# Mutating a helical minibinder against a Planctomycetaceae adenylate cyclase

The target is an adenylate cyclase from a Planctomycetaceae bacterium, possibly just one domain of it, and the binder is a 68-residue minibinder.

Target sequence: MTRRNVELKARYPDLQAGADIAGGLGSTDADTLVQVDTYFHAADGRLKLREITSRVKGESAELIWYARPDSVAARTSQFHVVPVPRPAPIIDALDAGLGIQVVVRKTRRLFLHENVRIHLDEVEGLGNFLEFEAVLKEGQDEADGYAQLETLQRDFKIHDEAIVGTSYSDLLMAG

Starting binder: SEEEEIEKLMKKEGFSPEEVQEFIDEIAKEAKEEGGLTAELFQKIYEKYGSNLEILVYVLQKVLEAAQ

The predicted pose of the binder on its target:
Amino acid sequence: MTRRNVELKARYPDLQAGADIAGGLGSTDADTLVQVDTYFHAADGRLKLREITSRVKGESAELIWYARPDSVAARTSQFHVVPVPRPAPIIDALDAGLGIQVVVRKTRRLFLHENVRIHLDEVEGLGNFLEFEAVLKEGQDEADGYAQLETLQRDFKIHDEAIVGTSYSDLLMAG
Amino acid sequence: SEEEEIEKLMKKEGFSPEEVQEFIDEIAKEAKEEGGLTAELFQKIYEKYGSNLEILVYVLQKVLEAAQ
Repeated sequence: MTRRNVELKARYPDLQAGADIAGGLGSTDADTLVQVDTYFHAADGRLKLREITSRVKGESAELIWYARPDSVAARTSQFHVVPVPRPAPIIDALDAGLGIQVVVRKTRRLFLHENVRIHLDEVEGLGNFLEFEAVLKEGQDEADGYAQLETLQRDFKIHDEAIVGTSYSDLLMAG
Repeated sequence: SEEEEIEKLMKKEGFSPEEVQEFIDEIAKEAKEEGGLTAELFQKIYEKYGSNLEILVYVLQKVLEAAQ
């Protein structure tokens, strides 16, 4: 049994308007996260250390490896996550050995609406974004999930032109 | 315990915990002599343990602790 997600990411300048809409839909304001992702050069896949400050859960860090987003392996969830209690020495070691590729810094406000995670992101150097992530329930297919996201896209007044198909790290490196 | 869990993982992946500890001791000694963990020493760790991220993080932490 595999967990399946559908998602939509868009530029969204007015995060407060997004929060107001999420609230009007009855969504739960679940958390505010500060995330710092340090990406390292890797011969295969993507390697990053994520530092999280959660309003609810406090501080944590993880080393994450995953297959590149545009590969079949990424769609099959080749994904490794290891907790890192003391991130600074590990970042220094990885920088010395591999080198830092890019650092993505964001503040994320998380709302939960039914089976959809609504992310309101302020990303340093890129501006503001909204992301929907629908976790498909047993019995839902992808068409059901996309129908949910299409409804939310209309509720949040997101034009198709605002939709973004690339990661924050890729956007930062292109700029 | 954390040590017991990592030793189980080492054995599962085909590593002797004793050989891993010997490797850690050797690299930490070299790192201390070099004044820190050099790119060359990191590569030795990465080539040997980089395929298993949990073992890699464990080895790096132990080397850095031992080399101070």

The site spans two kinds of surface on the target. Strands supply Leu47, Leu63, Ile64, Trp65, His80, Val82 and Pro83, while a helical stretch supplies Pro89, Ile90, Ala93, Leu94, Ala96, Gly97 and Leu98. Loop residues Ala42, Val84 and Pro85 complete it.

In the starting binder, Phe42 and Tyr46 of helix 3 face the target's helical stretch. Helix 4 sets Leu53, Glu54 and Val57 against the strands, and Leu60 and Leu64 against the beginning of the helical stretch.

All structures and binding effects here are computed, not measured. Each variant is made from the best design so far, the incumbent, and compared with it.

## Gln43 to Tyr and Ser51 to Gly

Binder Gln43, in helix 3, only grazes target Gly97 and Leu98, and Ser51 sits in a loop with no lasting target contact. With Tyr and Gly in their places, the variant scores below the starting design.

The binder adopts a different pose, with Tyr43 against target Trp65 and His80. The new ring may draw helix 3 toward the strands, or glycine may loosen the loop before helix 4, but the two effects cannot be separated. Neither mutation is kept.

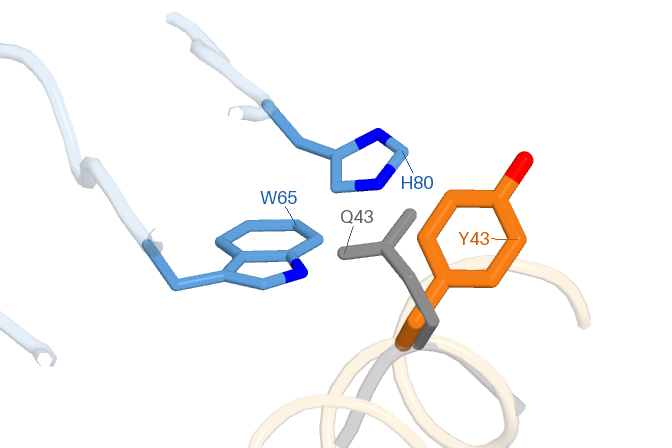
Gln43 to Tyr, with the old binder overlaid on the variant's pose, the old side chain in gray, the new one in orange, and target Trp65 and His80 in blue. Here and below, any dashes link polar atoms that lie close in one sampled model; only those that persist from model to model count as bonds in the text.

## Gln61 to Glu

Gln61, on binder helix 4, makes glancing contact with target Pro85 and Ile90. Changing it to Glu is predicted to strengthen binding, and this variant becomes the incumbent.

Glu61 remains at the rim, brushing the same residues and target Val84. Glutamate has nearly the shape of glutamine, so charge is the likelier cause. Attraction to nearby target Arg86 is plausible, although no salt bridge is seen.

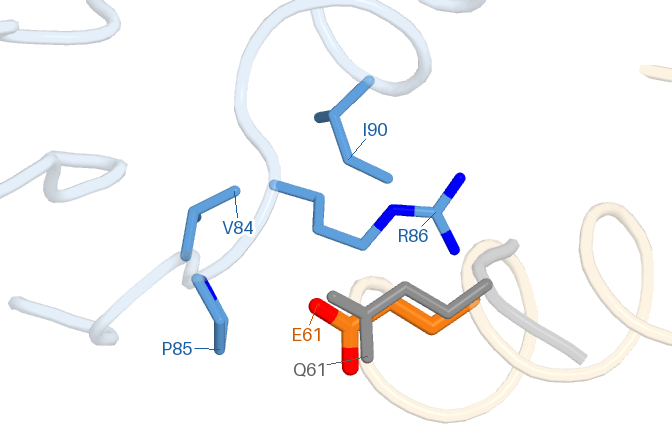
Gln61 to Glu, with target Val84, Pro85, Arg86 and Ile90.

## Glu47 to Lys and Ser51 to Lys

Neither Glu47 in binder helix 3 nor Ser51 in the following loop holds a contact with the target. When both become Lys, predicted binding is improved, and the pair is carried forward with Glu61.

The lysines form no steady target contacts either, so the interface does not explain the gain. They make a very acidic binder less negative, which might help its own fold or its long-range electrostatics. Neither can be credited alone.

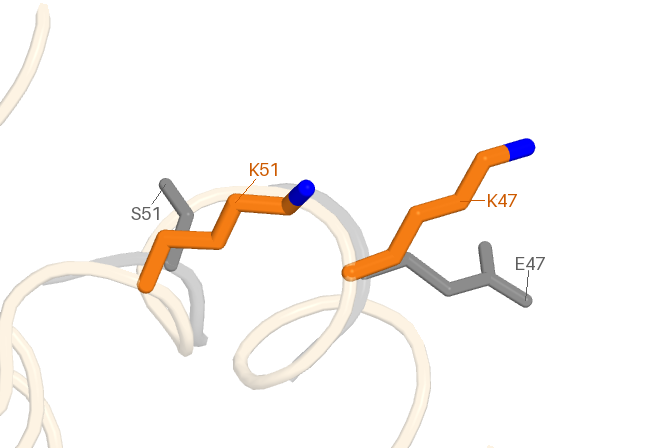
Glu47 to Lys and Ser51 to Lys, with no target residue near enough to draw.

## Leu53 to Met

Binder Leu53 nestles among target Leu47, Leu63, Ile64, Trp65, His80 and Val82 on the strands. Methionine here is predicted to destabilize the complex greatly, so Leu stays.

Met53 reaches the same residues except Leu47. That is a small change for so large a penalty, which suggests that shape matters as well as hydrophobicity. Branched leucine probably fills this spot more snugly than the linear, more flexible methionine.

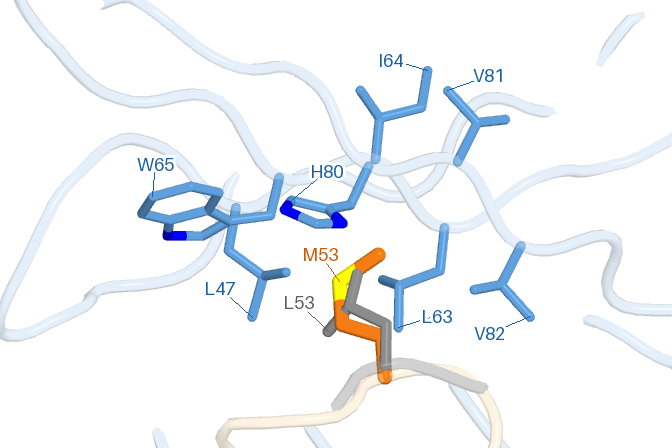
Leu53 to Met among target Leu47, Leu63, Ile64, Trp65, His80 and Val82.

## Glu54 to Asp and Leu60 to Arg

On binder helix 4, Glu54 rests on target Val82 and Leu60 on target Ile90. The variant with Asp54 and Arg60 scores far below the incumbent.

It has no reliable predicted placement, so there are no new contacts to inspect. Arginine would bring a charge onto a nonpolar patch, while aspartate has less reach than glutamate and suits a helix less well. Either or both could be responsible.

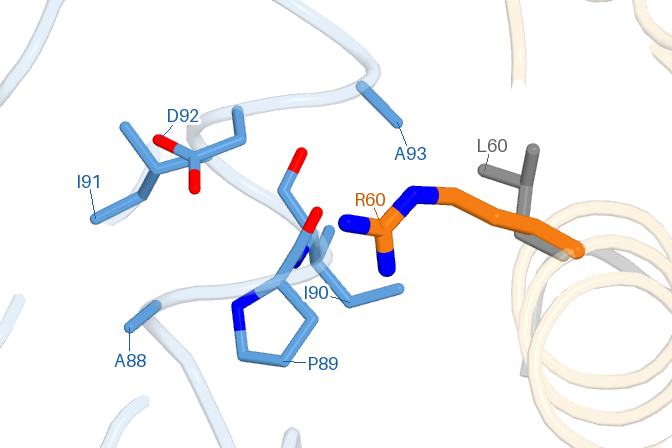
Leu60 to Arg, overlaid on the earlier design's pose, near target Pro89, Ile90 and Ala93.

## Phe42 to His and Gln43 to Asn

Binder Phe42 lies across target Ala93, Leu94, Gly97 and Leu98, and in the incumbent its neighbor Gln43 hydrogen-bonds to the backbone of Gly97. Predicted binding is sharply reduced with His42 and Asn43, and both are dropped.

The bound arrangement becomes uncertain. Histidine puts a polar ring on a nonpolar surface, and asparagine, one methylene shorter than glutamine, may not reach the target backbone. This variant alone cannot apportion the loss.

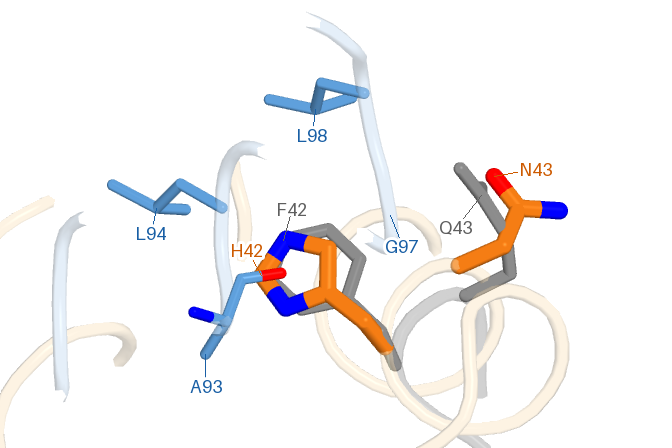
Phe42 to His and Gln43 to Asn, with target Ala93, Leu94, Gly97 and Leu98.

## Phe42 to Tyr and Leu64 to Glu

These mutations face opposite ends of the target's helical stretch, where binder Phe42 covers Ala93, Leu94, Gly97 and Leu98 and binder Leu64 leans on Pro89. Together they are predicted to weaken binding substantially, leaving the incumbent in place.

Tyr42 keeps target Ala93 and picks up Ala96, but loses Leu94, Gly97 and Leu98. Glu64 still touches Pro89. The hydroxyl may push the ring toward solvent, and glutamate is probably a poorer partner for proline than leucine is, though neither effect is isolated.

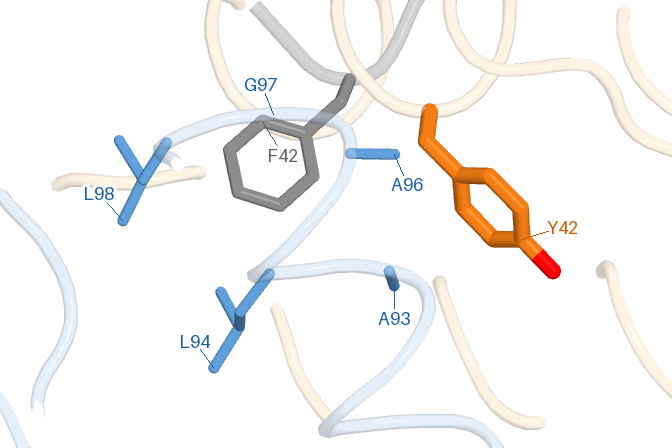
Phe42 to Tyr beside target Ala93, Leu94, Ala96, Gly97 and Leu98.

## Phe42 to His

Here binder Phe42, over target Ala93, Leu94, Gly97 and Leu98, becomes His while Gln43 stays. The variant scores far below the incumbent.

Again, no dependable pose emerges. His42 is therefore enough to cause a large predicted loss without Asn43. A likely reason is that its ring nitrogens need hydrogen-bond partners, which these target side chains cannot supply.

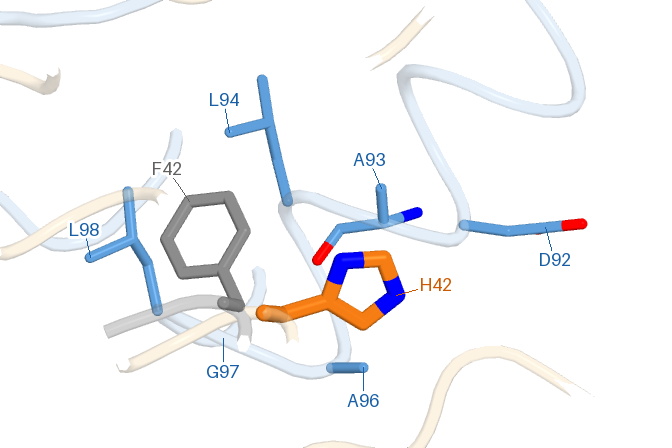
Phe42 to His, with target Asp92, Ala93, Leu94, Ala96, Gly97 and Leu98.

## Tyr46 to Arg

Tyr46, a turn further along binder helix 3, sits against target Leu98. An arginine in its place is predicted to destabilize the complex severely and is not kept.

The binder can no longer be placed with confidence. Trading a broad aromatic face for a flexible, charged chain presumably removes useful hydrophobic cover from Leu98.

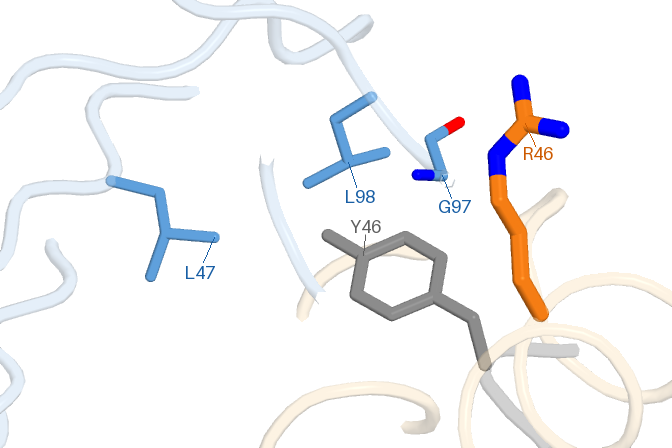
Tyr46 to Arg near target Leu47, Gly97 and Leu98.

## Leu53 to Ser

This variant puts Ser at binder Leu53, which contacts target Leu47, Leu63, Ile64, Trp65, His80 and Val82. Predicted binding is greatly reduced.

The model settles on no convincing pose. Small, polar serine would leave most of this patch unfilled. Taken with the methionine result, this suggests that Leu53 is an anchor that depends on both its nonpolar bulk and its shape.

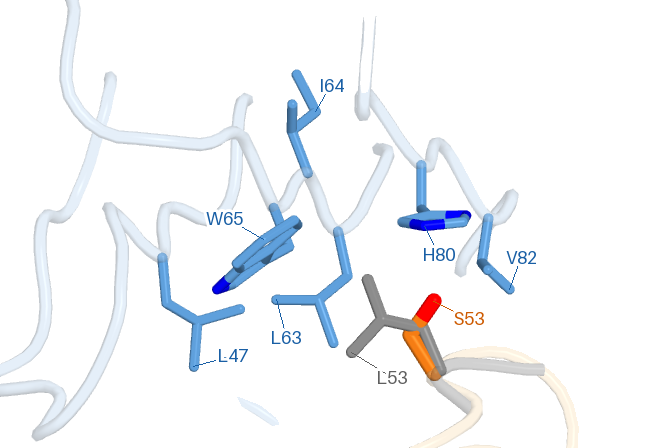
Leu53 to Ser, overlaid on the earlier design's pose, with target Leu47, Leu63, Ile64, Trp65, His80 and Val82.

## Val57 to Phe

In the incumbent, Val57 of binder helix 4 meets target Val82 and Val84. Enlarging it to Phe is predicted to weaken binding by a wide margin, so Val stays.

The pose changes, and Phe57 contacts target Leu47, Leu63, Trp65, His80 and Val82, the patch that binder Leu53 occupies in the incumbent. The ring probably cannot fit where valine does and shifts the binder to find room. One residue can gain contacts while the design as a whole suffers.

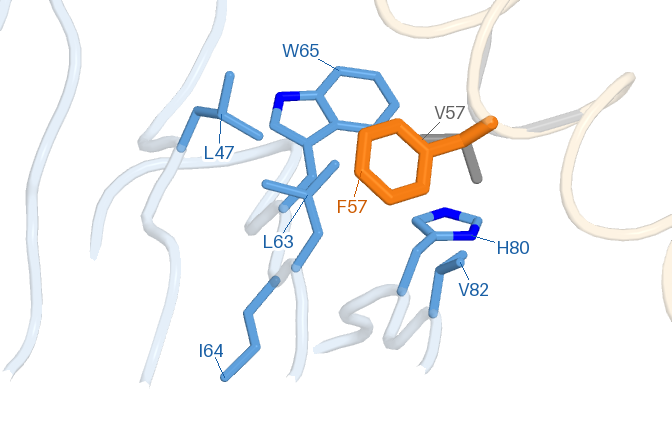
Val57 to Phe, with the old binder overlaid on the variant's pose, among target Leu47, Leu63, Ile64, Trp65, His80 and Val82.

## Leu64 to Lys

Leu64, near the end of binder helix 4, lies on target Pro89. With Lys there, the variant scores far below the incumbent.

Its position on the target is too uncertain to yield contacts. Although Leu64 looks peripheral, its nonpolar contact may hold down this end of the helix. The earlier variant containing Glu64 fits that reading, though it carries a second mutation.

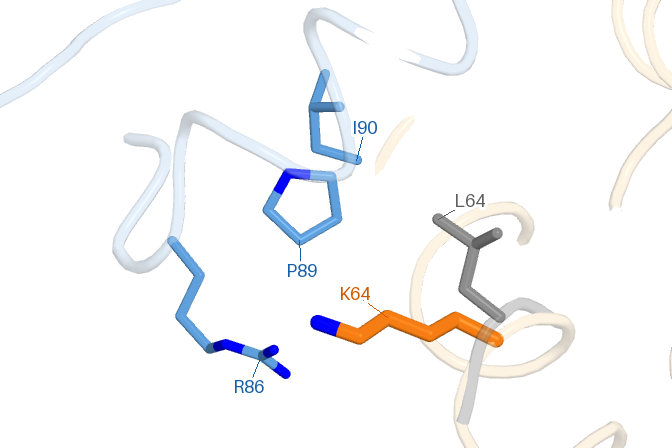
Leu64 to Lys, overlaid on the earlier design's pose, near target Arg86, Pro89 and Ile90.

## Tyr46 to Trp and Glu61 to Met

Binder Tyr46 contacts target Leu98, while binder Glu61 skims target Pro85 and Ile90. With Trp46 and Met61, predicted binding is reduced, and the incumbent stands.

Trp46 keeps Leu98 and adds target Leu47, and Met61 settles against target Arg86 and Ile90. The added packing does not account for the loss. Giving up the charge of Glu61 may be the cost, or tryptophan may fit awkwardly.

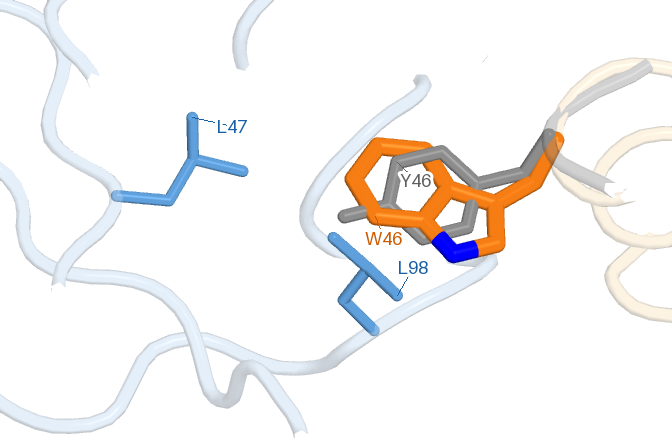
Tyr46 to Trp, with target Leu47 and Leu98.

## Phe42 to Val

Valine now replaces the binder's Phe42 ring, which spans target Ala93, Leu94, Gly97 and Leu98. The mutation is predicted to stabilize the complex, and the variant becomes the incumbent.

Val42 touches only Ala93 and Gly97, but its neighbors gain: binder Gln43 now rests against target Gly97, and binder Tyr46 reaches target Leu47. A smaller side chain may let helix 3 sit closer to the flat surface made by alanine and glycine. Unlike His and Tyr, valine both sheds bulk and stays entirely nonpolar.

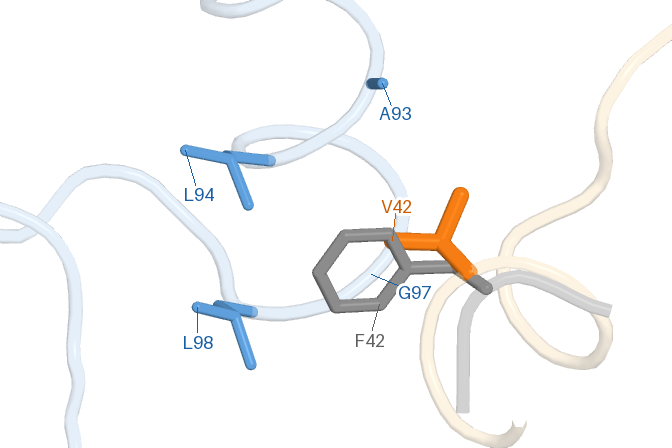
Phe42 to Val beside target Ala93, Leu94, Gly97 and Leu98.

## Gly36 to Lys

Gly36 lies in the binder loop before helix 3 and has no persistent target contact. Mutating it to Lys is predicted to weaken binding greatly, so Gly is retained.

Lys36 does not engage the target either, yet the pose changes. The cause is probably indirect: glycine allows backbone angles that are costly for other residues, and this turn may need them to position the helices.

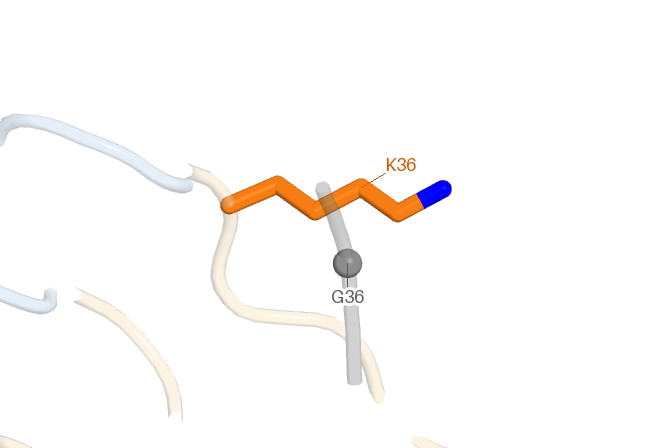
Gly36 to Lys, with the old binder overlaid on the variant's pose and no target residue near enough to draw.

## The resulting design and what the target wants

The best design carries Phe42 to Val, Glu47 to Lys, Ser51 to Lys and Gln61 to Glu. It scores far above the starting binder, and its interface is predicted with confidence.

Final binder: SEEEEIEKLMKKEGFSPEEVQEFIDEIAKEAKEEGGLTAELVQKIYKKYGKNLEILVYVLEKVLEAAQ

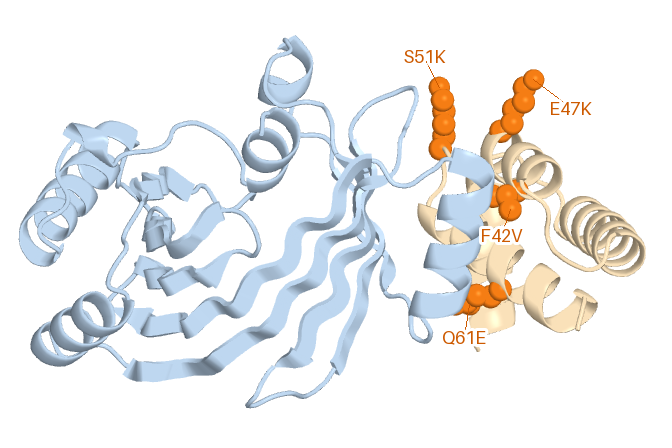
The whole final complex, with the target in pale blue, the binder in pale orange and the side chains that differ from the start as orange spheres.

The predictions favor a closely fitted nonpolar face on binder helix 4. Leucine suits position 53, against target Leu63, Ile64, Trp65, His80 and Val82, and compact valine suits position 57, against Leu63, Val82 and Val84. Binder Leu64 covers target Pro89. Binder Leu60, on target Ile90 and Leu94, and binder Glu54, on target Val82, also look worth keeping, although they are only tested together.

On helix 3, the favored arrangement is a small nonpolar residue at 42, over target Ala93 and Gly97, and tyrosine at 46, against target Leu47 and Leu98. Binder Gln43 adds a hydrogen bond to the backbone of target Gly97. The favored new charges lie at or beyond the rim, with Glu at 61 and the lysine pair at 47 and 51.

The predictions argue against polar or charged replacements at binder positions 42, 46, 53 and 64, and possibly 60. They also disfavor methionine at 53, a bulky ring at 57, and replacing the loop glycine at 36 with lysine.